# A nanobody against an integrase DNA-binding domain

Picture a few neighbouring strands, a loop and one face of a helix, with hydrophobic side chains set among charged ones. This is the surface our nanobody covers on its target, a bacterial integrase DNA-binding domain-containing protein.

Our target: MPRTVAPLTDTEIRKSKKQRLFDGGGLMLERLPSGARIWRLRYIRPSGARNRISLGAYPEVSLANARKRRDEVRALLRKGLELRRSSSPAVDGSE

Our starting nanobody: DVQLQASGGGSVQAGGSLRLSCVASQNITVNYALGWYRQVPGSQRERVALIDIVRADYAGSVEGRFTISRDNAKNSIYLQMNNLKPEDSAVYYCRAIMDDDYWGQGTQVTVSS

Structure prediction before any mutation:
Amino acid sequence: MPRTVAPLTDTEIRKSKKQRLFDGGGLMLERLPSGARIWRLRYIRPSGARNRISLGAYPEVSLANARKRRDEVRALLRKGLELRRSSSPAVDGSE
Amino acid sequence: DVQLQASGGGSVQAGGSLRLSCVASQNITVNYALGWYRQVPGSQRERVALIDIVRADYAGSVEGRFTISRDNAKNSIYLQMNNLKPEDSAVYYCRAIMDDDYWGQGTQVTVSS
């Protein structure tokens, strides 16, 4: 049974003035004070802690590409893997 | 307020290499999206590379020649540019997408034939 927000469309993204638009699966598009529109992904870490990451700016990162990145993150989380891509030490949120 | 300081530009002959650096005034984490952009006079800034927690993406014109990386311990973002071409000549800007969207001041790259 789906537990979802209705998926975004490109038309909705172009026309909406809302600060936050939600695509489901934790993916959202957020309008920042600078005027930039940024893809964010919310998820729960294996530890149970909440996390939010930035996936780049709309429109240079398309809706399709943002969804692809969301699905990649969610696939890694289903395997119980901590996200440690390319430059991350294990310490997220500082020491 | 976050400041980004870009450096490493210069003049090089075609086929050469340069490494750009960008230092952030605050800690960068894997949660941020980080990038390099470039601009030639009379054109809009274009994305060269963007790195996030999942992967790095590149403009087609630089793929295979340029590599973006990050060193969180040094609050730094890098762009390794190999096999440089005259069309790579531009001002290069680093970008950090954090709580807000921040840009460095730029560093000039000039590739002579």

Every structure and binding outcome here comes from computation, not measurement. We number each chain sequentially, without an antibody scheme. Each round changes the working design, our best binder so far.

## 1. D99W

We begin in CDR3, where D99 brushes target L32 and R40. Computationally, the binder carrying D99W binds far less favorably than the starting design. It has no reliable pose, and such faint original contacts don't explain why.

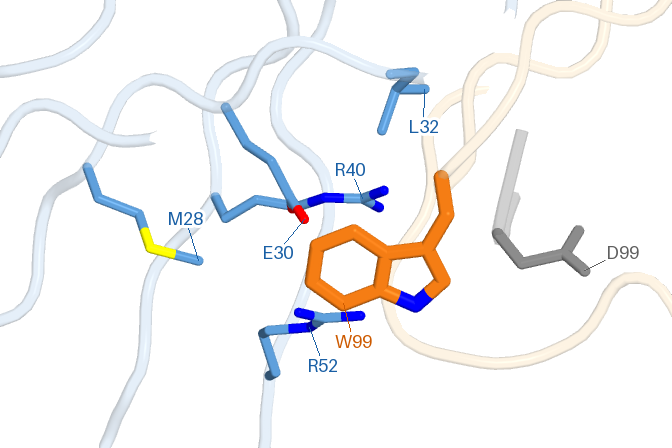
D99W overlaid on the earlier pose near target L32, R40 and R52, with the old side chain gray, the new orange and the target blue. Each close-up shows one of several predicted models, with close polar atoms joined by dashes; the text counts only contacts that most of the models share.

## 2. Y32D

In CDR1, Y32 only grazes target S54. Computed against the working design, Y32D is positive for binding, so we keep it. The aspartate makes no steady target contact, so any benefit is presumably indirect, perhaps through loop shape or charge.

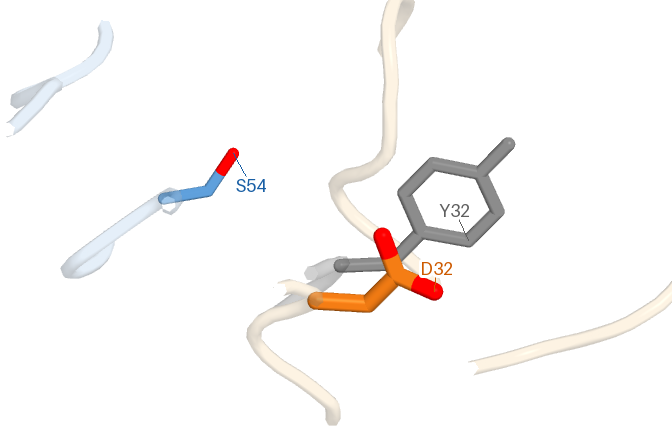
Y32D beside target S54.

## 3. N31I + D32Y + D52T

N31 in CDR1 hydrogen-bonds to target N51, rests against target I53 and pairs backbones with target S54. D32 has no steady partner, while D52 in CDR2 forms a salt bridge with target R69. The predicted interaction suffers badly, and no dependable pose emerges. Isoleucine cannot make asparagine's side-chain hydrogen bond, but we also undo round 2 and remove a charge, so the cause is open.

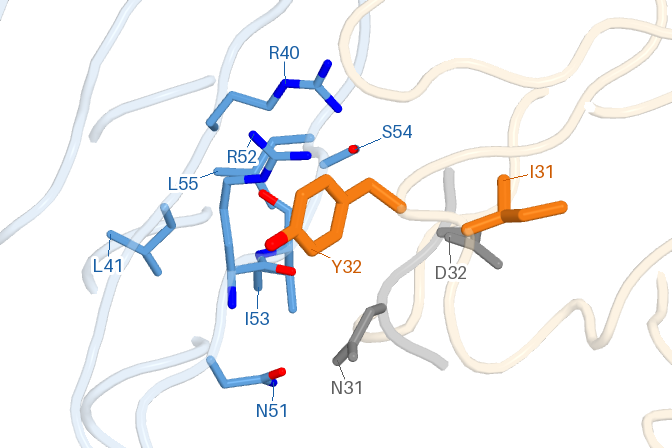
N31I + D32Y overlaid on the earlier pose near target N51, I53 and S54.

## 4. I53L + D57Y + R95L

Binder I53 lies against target I53. D57 in CDR2 and R95 in CDR3 form salt bridges with target R69 and E60, respectively. Predicted binding is likely far worse than the working design's. The pose is uncertain, plausibly because two charge pairs disappear together.

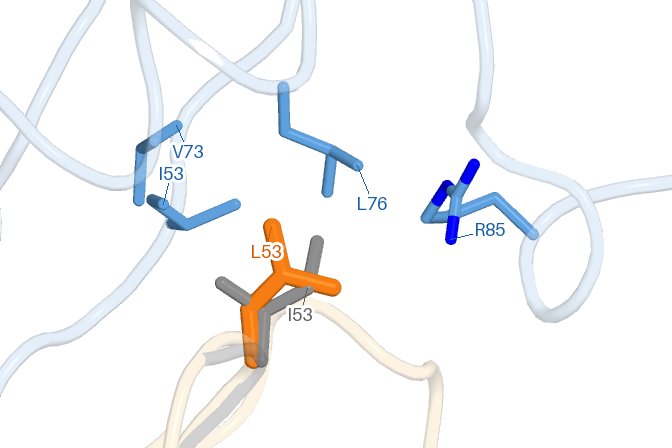
I53L overlaid on the earlier pose near target I53, V73 and L76.

## 5. N31F + D32R + R55E

N31 holds target N51, I53 and S54, and D32 remains unpartnered. R55 in CDR2 pairs with target E72 but also leans on the like-charged target R69. Computationally, this binder compares very unfavorably and finds no convincing pose. A glutamate at 55 might repel target E72, though either CDR1 change could matter too.

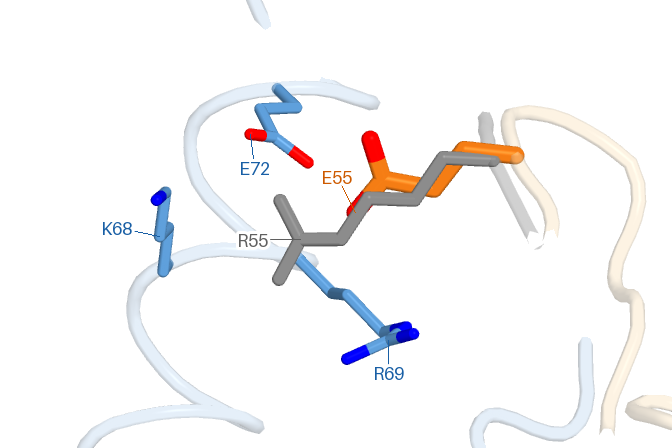
R55E overlaid on the earlier pose near target K68, R69 and E72.

## 6. D52T + D99W + D100G

D52 pairs with target R69. D99 now has a salt bridge to target R52 and a backbone hydrogen bond to target R40, while D100 skims target L32. The computed outcome is positive for binding, and all three changes join the working design.

The pose shifts. T52 packs against target L55, W99 keeps the backbone bond, and G100 lightly touches target L32 and R40. Remember that D99W alone fared badly. Perhaps glycine's flexibility accommodates it, or threonine's methyl group improves packing; we cannot separate the contributions.

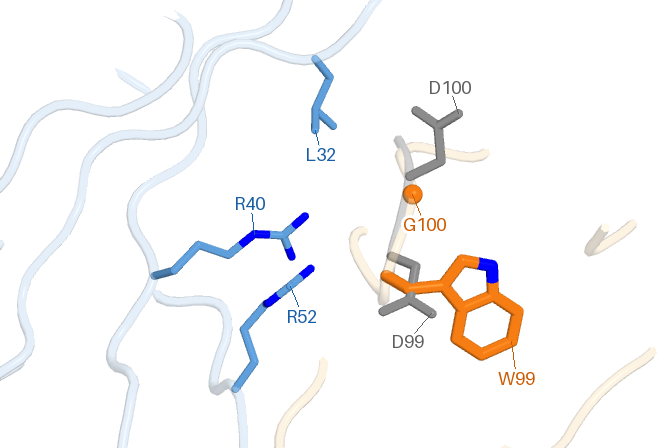
D99W + D100G near target L32, R40 and R52.

## 7. N31Y + R55Q + D57N

N31 still meets target I53 and S54. R55 pairs with target E72, close to target K68 and R69, and D57 pairs with that R69. The modelled interaction suffers greatly, leaving no trustworthy pose. Neutralizing both CDR2 charges may be costly, or tyrosine may crowd the paired backbones.

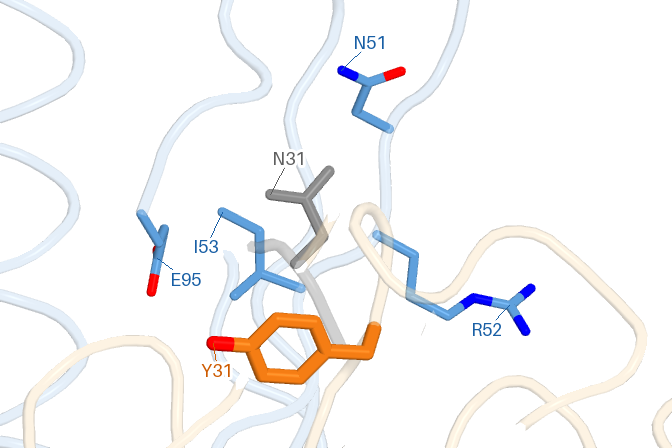
N31Y overlaid on the earlier pose near target N51, R52 and I53.

## 8. A33T + I97L + D101K

A33 in CDR1 sits against target S54. In CDR3, I97 contacts target I38 and S54, bonding to the latter through backbone, and D101 rests on target A36. Predicted binding is likely much weaker, with no settled pose. These close fits may resist reshaping, although the charge reversal is another suspect.

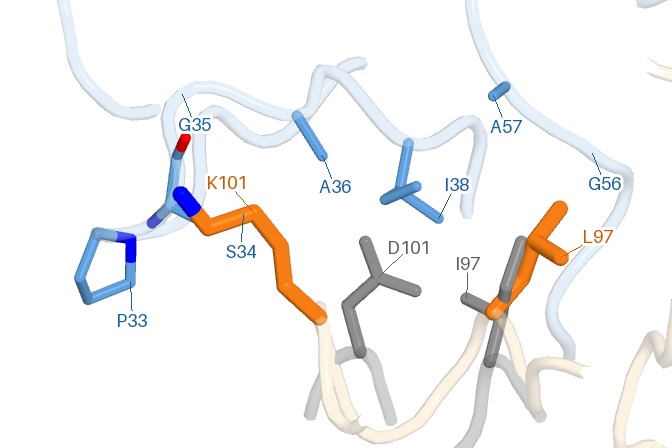
I97L + D101K overlaid on the earlier pose near target A36, I38 and G56.

## 9. N31D + G100V + D101H

N31 lies along target I53 and S54, G100 brushes target L32 and R40, and D101 touches target A36. Computationally, this variant binds far less favorably. No clear pose appears; valine might restrict the CDR3 loop, but nothing isolates it.

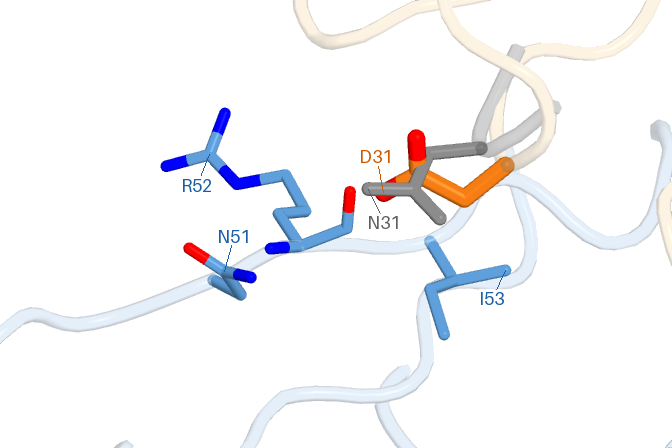
N31D overlaid on the earlier pose near target N51, R52 and I53.

## 10. N31D + R95N + G100D

N31 and G100 start as before, and R95 now only grazes target A36, I38, A57 and E60. Computed against the working design, the outcome is strongly negative for binding.

In a shifted pose, D31 keeps asparagine's contacts and adds a salt bridge to target R45, while N95 and D100 touch nothing steadily. Binder R47 gains target E60, and binder L50 gains target G56 and A57. However, A33 loses target S54 and framework Y37 loses target E60. The new contacts apparently cannot compensate.

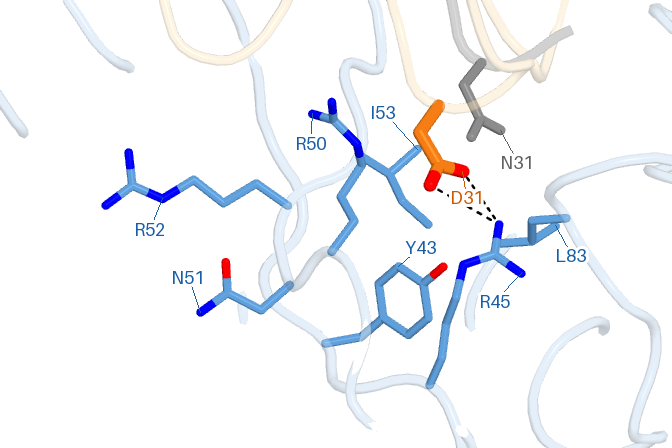
N31D near target R45, N51 and I53.

## 11. I51L

I51 in CDR2 has no steady target contact. With I51L, the predicted interaction is essentially unaffected, and our working design stands. Leucine makes no steady contact either, as we might expect of a conservative swap away from the interface.

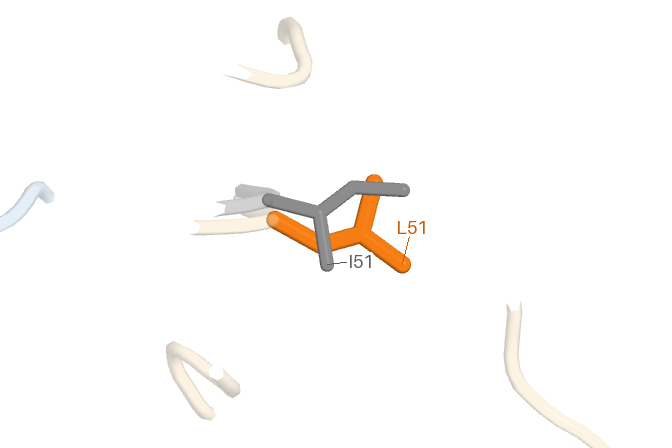
I51L, with no target residue close enough to draw.

## 12. D32F + I53P + D57S

D32 skims target S54, binder I53 skims target I53 and V73, and D57 pairs with target R69. Predicted binding is likely far poorer, and the pose is unresolved. Proline could distort CDR2, while the other changes strip away negative charge.

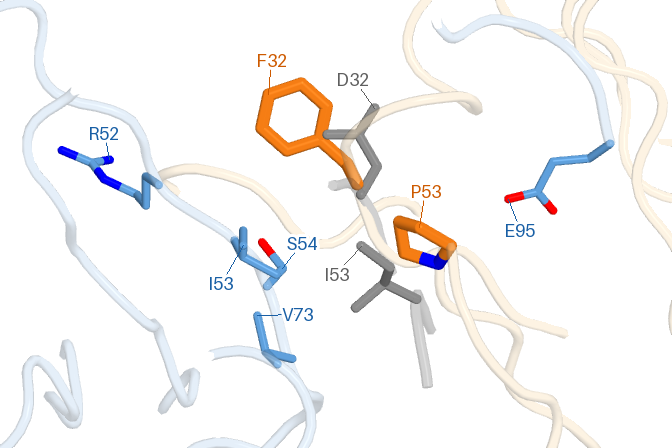
D32F + I53P overlaid on the earlier pose near target I53, S54 and V73.

## 13. R55F + I97M + D101S

R55 pairs with target E72, I97 fits against target I38 and S54, and D101 meets target A36. Computationally, this binder compares very poorly and lacks a reliable pose. Flexible methionine may fit less snugly than branched isoleucine, but any of the three could contribute.

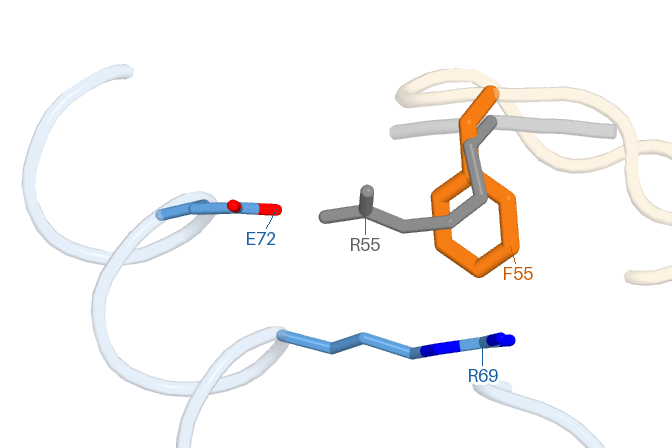
R55F overlaid on the earlier pose near target R69 and E72.

## 14. D32W + R55L + R95L

D32 brushes target S54, R55 sits between target R69 and E72, and R95 lightly touches the patch around target E60. The computed outcome is heavily negative for binding, with no credible pose. Three hydrophobic replacements may simply suit this charged surface poorly.

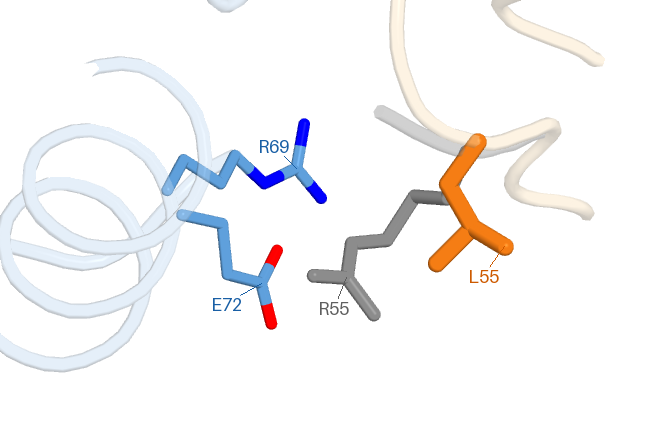
R55L overlaid on the earlier pose near target R69 and E72.

## 15. D32S

D32, which only grazes target S54, now changes alone. The predicted interaction suffers severely, and the pose becomes uncertain. Direct contacts don't explain this. Since serine is also small, aspartate's charge or its influence on the loop may be what matters.

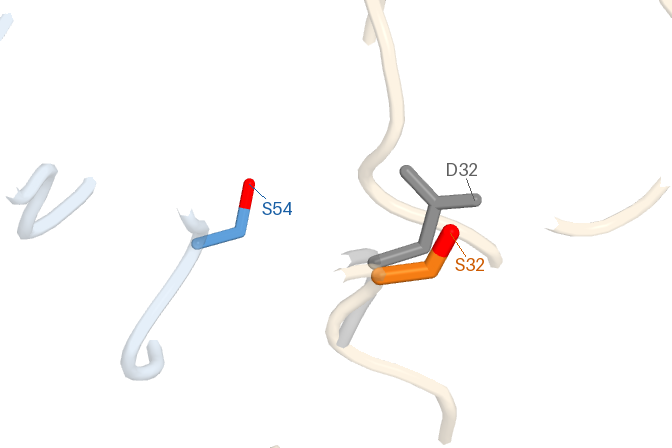
D32S overlaid on the earlier pose beside target S54.

## 16. L50Q + I51L + R55G

In CDR2, L50 brushes target G56 and I51 has no steady partner. R55 pairs with target E72 while sitting near the positive target K68 and R69. Predicted binding is likely better than the working design's, and we keep all three.

Q50 hydrogen-bonds to target R69, L51 and G55 make no steady contact, and binder I53 packs against target I53. The new bond and relief from repulsion may outweigh the lost salt bridge. I51L alone was neutral, which points toward the other two changes without separating them.

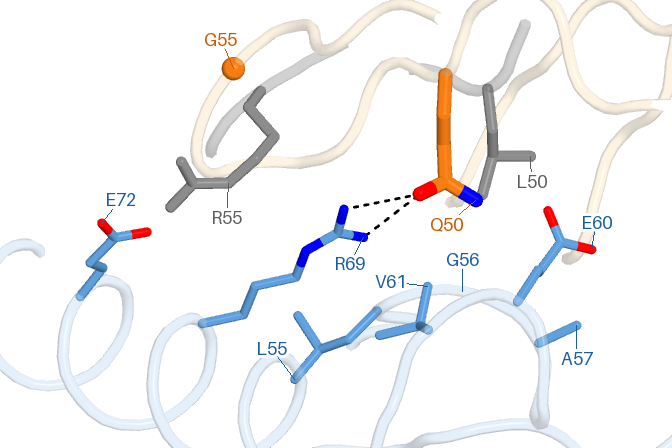
L50Q + R55G near target G56, R69 and E72.

## What this target wants

Our best design carries Y32D + L50Q + I51L + D52T + R55G + D99W + D100G. It has a confidently modelled interface and is predicted to bind far better than the start.

Its sequence: DVQLQASGGGSVQAGGSLRLSCVASQNITVNDALGWYRQVPGSQRERVAQLTIVGADYAGSVEGRFTISRDNAKNSIYLQMNNLKPEDSAVYYCRAIMWGDYWGQGTQVTVSS

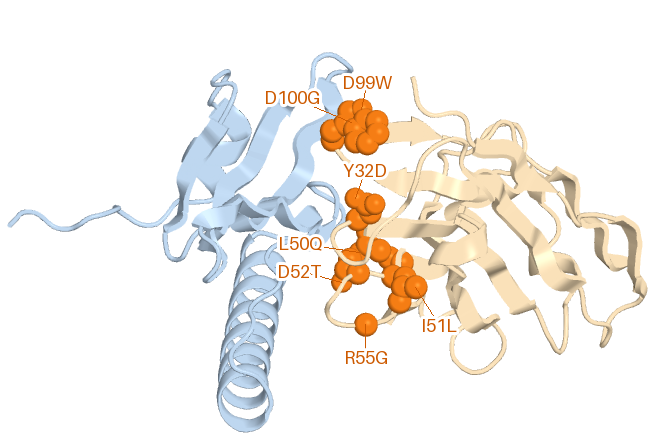
The final complex, with the target pale blue, the binder pale orange and side chains that differ from the start as orange spheres.

The predictions favor a binder that grips the strands through backbone hydrogen bonds: N31 and I97 to target S54, and M98 and W99 to target R40. Around these, they favor N31's amide for target N51, a small A33, a hydrophobic I97 against target I38, and D101 resting on target A36. Target E60 takes a hydrogen bond from Y37 and salt bridges from R47 and R95.

In CDR2, they favor compact packing by T52, I53 and V54 against target L55, target I53 and the helix, respectively. Beside target R69, they favor a polar Q50 together with glycine at 55.

They argue against replacing D32, despite its minimal contact, and against introducing W99 alone. Changes at 31, 57, 95, 97 and 101 also deserve caution, although we only see them lose in combinations.